User: How can a binder grip a surface that mixes hydrophobic side chains, acidic groups and exposed backbone? The target is a HAD-IIIA family hydrolase from an Ignavibacteria bacterium, and the starting design is an 82-residue minibinder.

Target: MKIKLLAMDVDGTLTNRSVYYSNRGEELKRFNVHDGMGITLLHQSGIQTLIISSDPSDIPTRRVEKLGVTYQIIGAKRKFLKLQNLLQEIGIAPEEVAYIGDDVNDLEVIDYVGFSAAPKDATETVRNKVDYVLDYEAGGGAVRQLCELILLAQDKPIILEYKE

Starting design: QPRGFRSYLSKENKRRYKRLIRAVRESGSKEFRERFFVILIAFFDKFFEPKERELSREEFNREFSKLLDRLERLLEEAERSQ

In silico complex, binder last:
Amino acid sequence: MKIKLLAMDVDGTLTNRSVYYSNRGEELKRFNVHDGMGITLLHQSGIQTLIISSDPSDIPTRRVEKLGVTYQIIGAKRKFLKLQNLLQEIGIAPEEVAYIGDDVNDLEVIDYVGFSAAPKDATETVRNKVDYVLDYEAGGGAVRQLCELILLAQDKPIILEYKE
Amino acid sequence: QPRGFRSYLSKENKRRYKRLIRAVRESGSKEFRERFFVILIAFFDKFFEPKERELSREEFNREFSKLLDRLERLLEEAERSQ
Repeated sequence: MKIKLLAMDVDGTLTNRSVYYSNRGEELKRFNVHDGMGITLLHQSGIQTLIISSDPSDIPTRRVEKLGVTYQIIGAKRKFLKLQNLLQEIGIAPEEVAYIGDDVNDLEVIDYVGFSAAPKDATETVRNKVDYVLDYEAGGGAVRQLCELILLAQDKPIILEYKE
Repeated sequence: QPRGFRSYLSKENKRRYKRLIRAVRESGSKEFRERFFVILIAFFDKFFEPKERELSREEFNREFSKLLDRLERLLEEAERSQ
């Protein structure tokens, strides 16, 4: 069967791992618009998306809303268990899931899913465990590259289709 | 609860797979790495949770070994072309 779901971490995957603090403890995250378009192209081809974040702040949810990401798991203490439950609920096998993550808290998910990838600047432990190390850094187009590879592998176009 | 396919791999197939992944990562050929990805994803078309539960561990490892044979030949071809 095919990849039906791309599951993505936020920090160190969609972002460059930098966080900005203020006196109030608020933080900013930097996202990449090429990654955003990659997600749009997946949705156009019927491939769903999931953001999994251990960050309980509103920032991941606002990115989910902006991009129309299909599912979100926010504030997860153990990503693997939350993902496993979601997949059972929506009827997707782990072999039909691609995952991109960058650090040791992603290792259980990496071992569980059908295909795993990491940005080129992920930790050495993660790079040694994933199926594919991407050519771009986190928040620098790594997610976009994975989106295009999935589309290519499934004979889907990398061409934006406008709806009337 | 279903587990990922890696828990079903024999010791030998896991060793072969890990070696291939490292070789692909270290390859300078973007075209080879992309082709490897395409072949790997196509294999999962034959293996998903219902089939995994119906296949014995031995049967799964025979099919995975065929995948590894194909990928190893692809790697050899890529190395000769360099």

Model: It needs to cover the hydrophobic parts while giving buried polar groups hydrogen-bonding partners. All structures and outcomes here come from prediction, so real binding may differ.

User: What does K30Y do? Lys30, in the binder's second helix, only grazes the target's Asp135 and Gln145.

Model: The predicted effect is negative, and the variant has no reliable pose. Losing a positive charge near the target's Asp135 may be the cost.

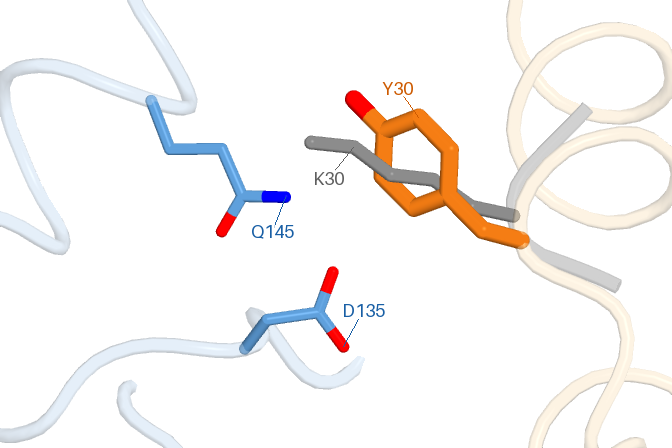
K30Y beside the target's Asp135 and Gln145, with the old side chain gray, the new one orange and target residues blue. Here and below, any dashes link polar atoms that lie close in one sampled model; some don't hold up in repeat predictions, and the text doesn't count them.

User: What about R6E with F37V? Binder Arg6 hydrogen-bonds to the backbone of the target's Ile110, Asp111 and Val113 and forms a salt bridge with Asp131. Binder Phe37 rests on the target's Phe115, Tyr132, Leu146, Leu149, Ile150 and Ala153.

Model: This variant is inferior by the score, with no dependable placement. Glutamate may repel the target's Asp131, and valine may underfill the hydrophobic patch; either could be responsible.

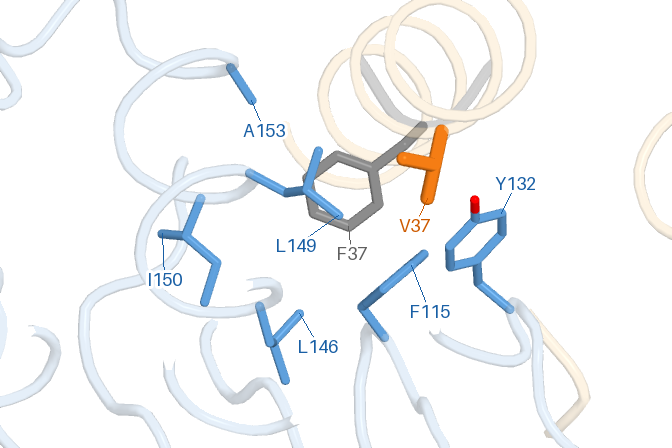
F37V with the target's Phe115, Tyr132, Leu149 and neighbors.

User: And F44I, where binder Phe44 just brushes the target's Gly114?

Model: The predicted effect is about neutral, so the starting design stays. Isoleucine makes the same faint contact. Binder Gly4 gains a backbone hydrogen bond to the target's Tyr112, perhaps offsetting losses at its Met1 and Ile3.

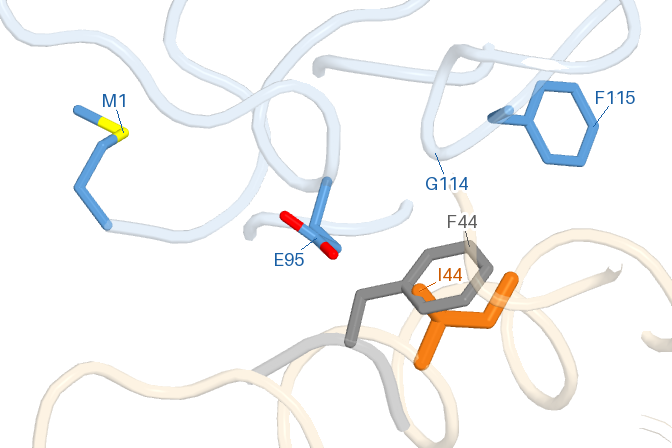
F44I near the target's Gly114 and Phe115.

User: How do G4L and R25I fare together? Binder Gly4 lightly touches the target's Glu95, Asp111 and Tyr112. Binder Arg25 hydrogen-bonds to the target's Asn128 and Arg127 backbone and leans on Val133.

Model: By the score, the pair is inferior. Its pose is uncertain. Leucine might crowd the binder's loop, and isoleucine's side chain cannot hydrogen-bond, but their effects are not separated.

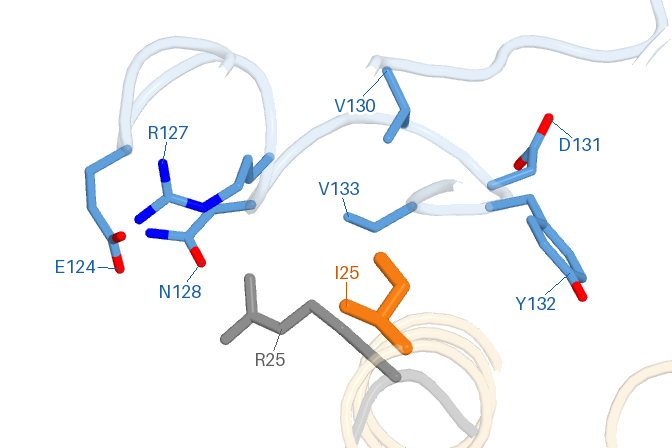
R25I with the target's Arg127, Asn128 and Val133.

User: What if binder Phe44, at the edge of the target's Gly114, changes by F44Y?

Model: The score is essentially level, and the change is not kept. Tyr44 meets the target's Phe115 and forms a backbone hydrogen bond with its Met1, while binder Gly4 again bonds to the target's Tyr112. Added contacts need not improve a design.

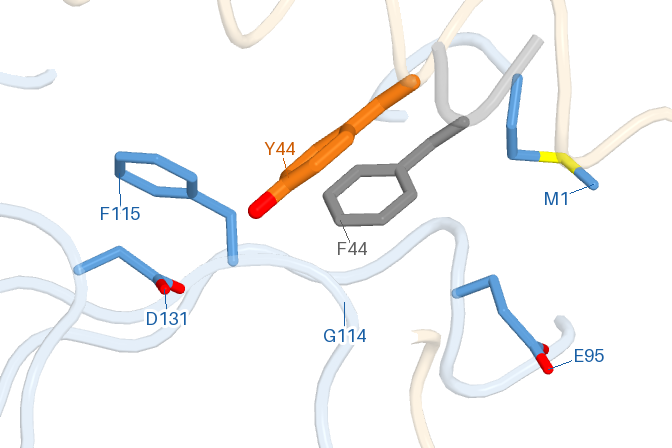
F44Y with the target's Met1, Gly114 and Phe115.

User: How about R25N, replacing the binder arginine that reaches the target's Arg127, Asn128 and Val133?

Model: The predicted effect is strongly positive, making this the best design so far. Asn25 sits against the target's Tyr132 and Val133 and hydrogen-bonds to the Val133 backbone, as binder Arg33 now does too. A short amide probably suits this exposed backbone better than a long, flexible arginine.

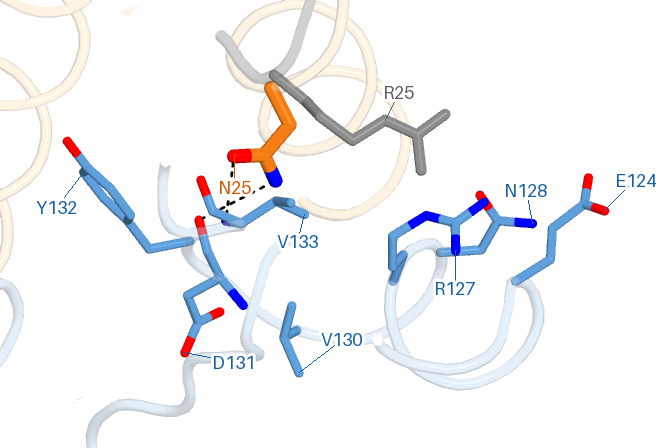
R25N beside the target's Asn128, Tyr132 and Val133.

User: On that design, what do I21H and E49L do? Binder Ile21 lies against the target's Asp131, and binder Glu49 scarcely reaches its Met1.

Model: The variant is far inferior by the score and cannot be placed with confidence. Histidine may fit poorly where isoleucine sat, though the other change could also contribute.

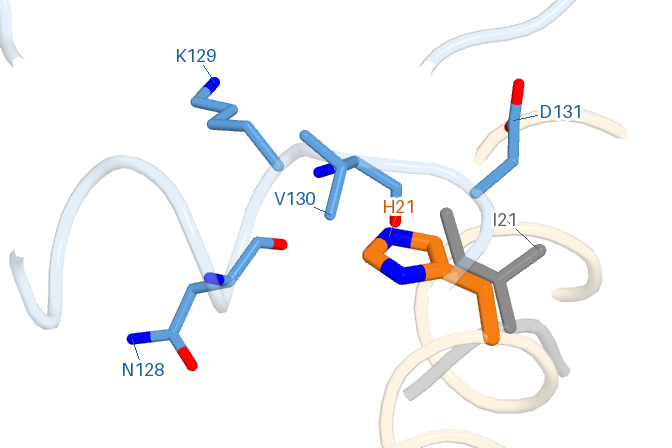
I21H near the target's Val130 and Asp131.

User: What about K30R, F37M and D45E together? Binder Lys30 skims the target's Tyr132, Asp135, Tyr136 and Gln145. Binder Phe37 covers the patch around the target's Phe115, and binder Asp45 hydrogen-bonds to the target's Met1 and contacts Lys2.

Model: The predicted effect is positive, and all three carry forward. Arg30 forms a salt bridge with the target's Asp135 and a hydrogen bond with Tyr136. Met37 lies on the target's Phe115, Asp131 and Tyr132. Glu45 retains the backbone pairing with the target's Met1 and bonds to its Ile3 backbone. Arginine's new polar contacts are a plausible reason, but no change is isolated.

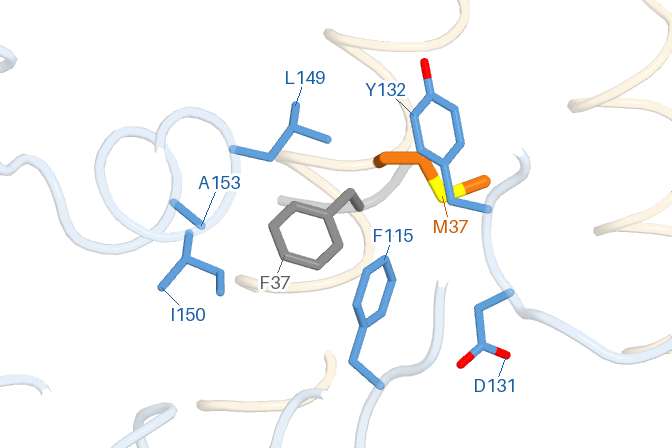
F37M among the target's Phe115, Asp131, Tyr132 and Leu149.

User: And R6K? Binder Arg6 now rests on the target's Asp111, bonds to the Asp111 and Val113 backbone and pairs with Asp131.

Model: Here the predicted effect is strongly negative. Lysine keeps the salt bridge but loses the backbone bonds, and binder Asn25 and Val38 also lose contacts. Arginine's broad guanidinium group can probably serve several acceptors in a way that lysine's single amine cannot.

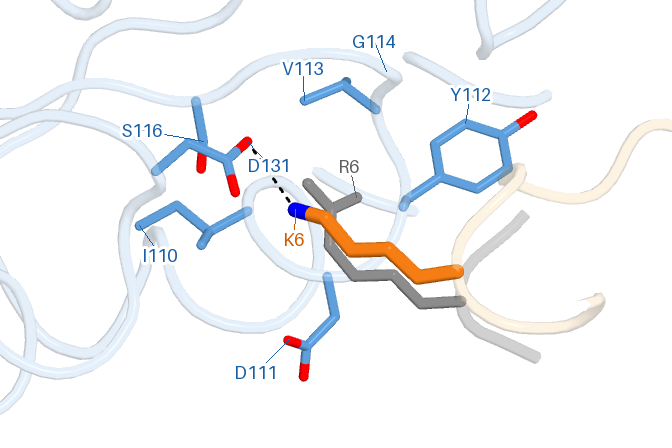
R6K with the target's Asp111, Val113 and Asp131.

User: What comes of V38N with F48L? Binder Val38 contacts the target's Leu152 and Ala153, and binder Phe48 its Met1 and Glu95.

Model: The result is much inferior by the score, and no trustworthy pose emerges. An amide on a hydrophobic patch could be costly, as could losing the aromatic ring.

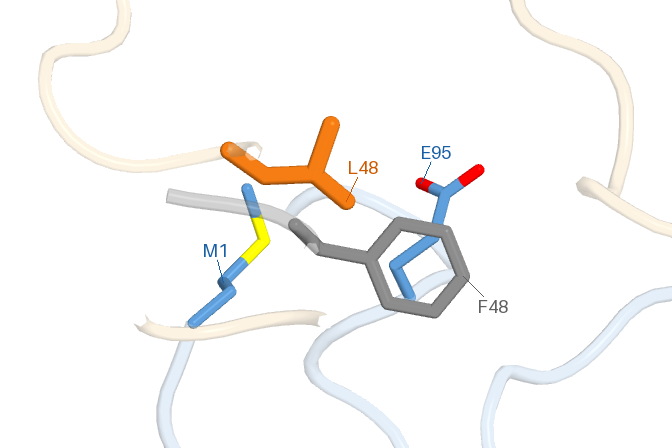
F48L beside the target's Met1 and Glu95.

User: And F5L with E34Q? Binder Phe5 lies on the target's Glu95 and Gly114, its backbone bonding to Glu95. Binder Glu34 hydrogen-bonds to the target's Gln145, touches Leu149 and sits near the like-charged Asp135.

Model: Their predicted effect is heavily negative, leaving the pose unresolved. Glutamine should ease the repulsion, so losing the phenyl ring may matter more, but neither change is tested alone.

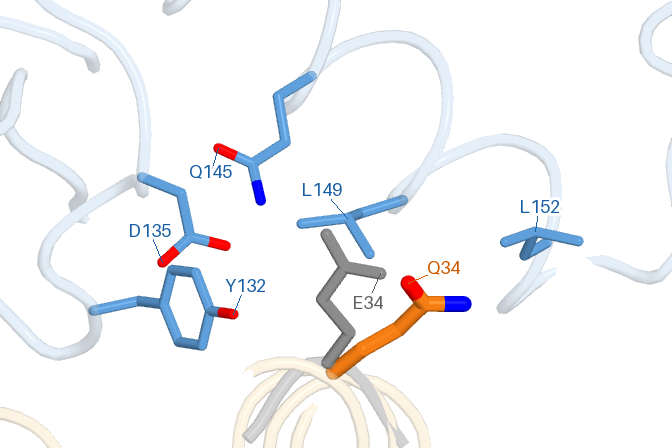
E34Q near the target's Asp135, Gln145 and Leu149.

User: How about Y8M with V38A? Binder Tyr8 has no lasting target contact, while binder Val38 meets the target's Leu152 and Ala153.

Model: This pair is superior by the score and joins the best design so far. Met8 has no stable contact either, and Ala38 keeps the same partners. A smaller nonpolar group might let the helix settle closer, but the contacts do not explain the gain.

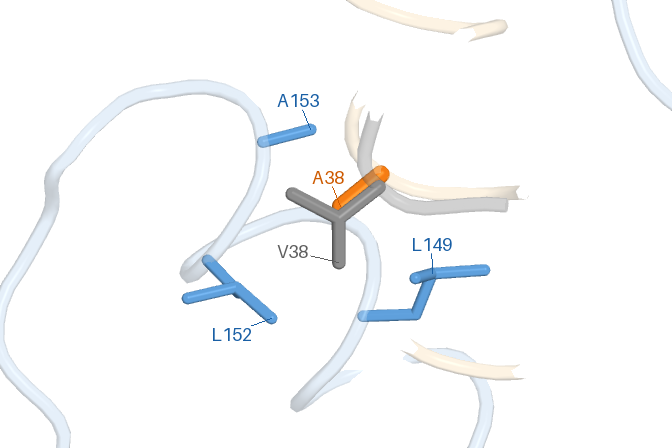
V38A with the target's Leu149, Leu152 and Ala153.

User: What does R6K do in this background, where binder Arg6 still engages the target's Asp111, Val113 and Asp131?

Model: The predicted effect is negative. Again only the salt bridge survives, suggesting that charge alone is insufficient.

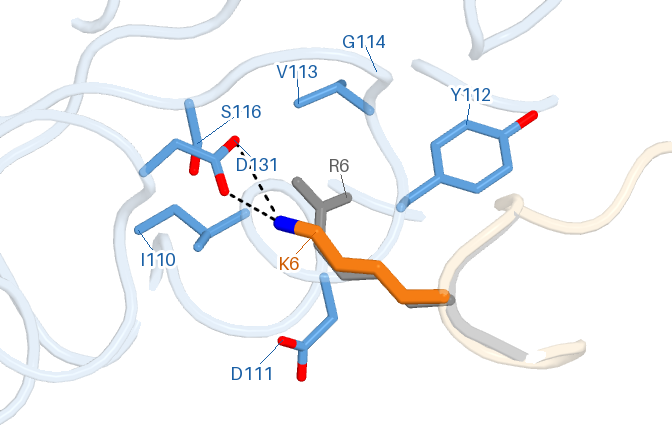
R6K beside the target's Asp111, Val113 and Asp131.

User: And L40F, given that binder Leu40 hardly reaches the target's Phe115?

Model: By the score it is far inferior. Phe40 does contact the target's Phe115, and binder Arg33 and Glu34 gain contacts, but binder Arg30 loses its hold on the target's Asp135 and Tyr136. The larger ring may shift the helix.

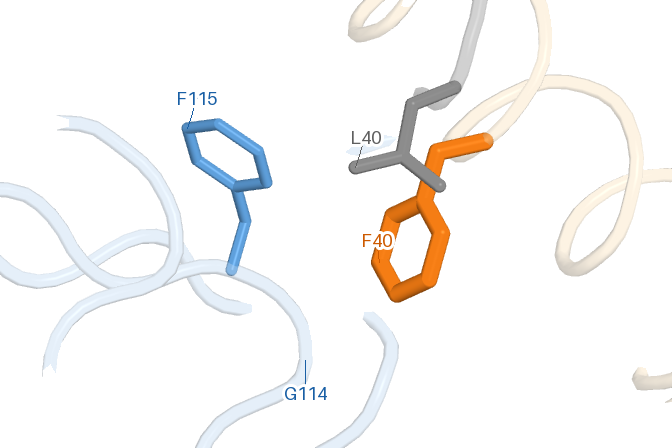
L40F near the target's Gly114 and Phe115.

User: What about Q1S? Binder Gln1 rests on the target's Gln84 and hydrogen-bonds to Gln88.

Model: A large negative effect is predicted, with no convincing pose. Serine may be too short to reach those partners.

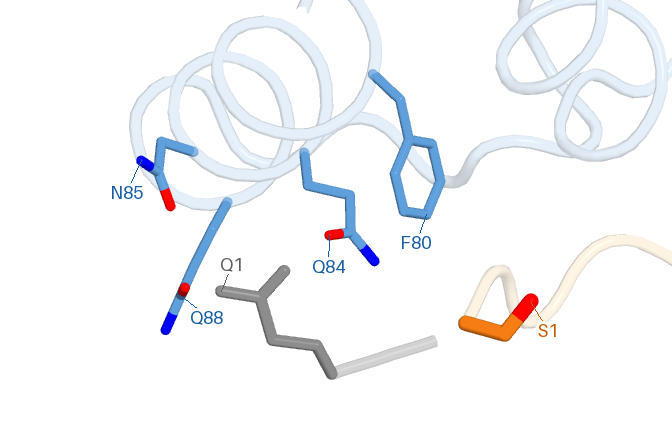
Q1S with the target's Gln84 and Gln88.

User: Which design is best overall, and what does this target want?

Model: The best carries Y8M, R25N, K30R, F37M, V38A and D45E. It is far superior to the start by the score, with a confidently predicted interface.

Final design: QPRGFRSMLSKENKRRYKRLIRAVNESGSREFRERFMAILIAFFEKFFEPKERELSREEFNREFSKLLDRLERLLEEAERSQ

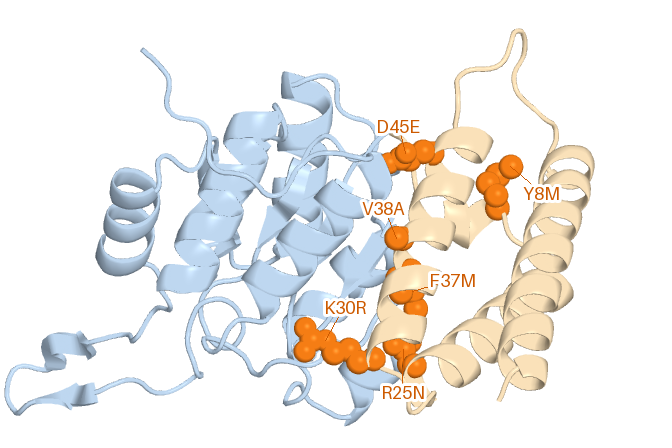
The final complex, with the target pale blue, the binder pale orange and side chains that differ from the start as orange spheres.

The predictions favor binder side chains that hydrogen-bond to the target's loop backbone: Arg6 at Asp111 and Val113, with a salt bridge to Asp131, and Asn25 at Asp131 and Val133. They also favor the binder's long, polar Gln1 at the target's Gln88.

With less certainty about individual contributions, they favor binder Arg30 and Arg33 beside the target's Asp135, and the binder's nonpolar Met37, Ala38 and Ile41 over the target's Phe115, Leu149, Leu152 and Ala153. Binder Phe5, Glu45 and Phe48 cover the region around the target's Met1 and Glu95, while binder position 44 tolerates isoleucine or tyrosine.

In the binder, the predictions argue against lysine at position 6, serine at 1, tyrosine at 30 and phenylalanine at 40.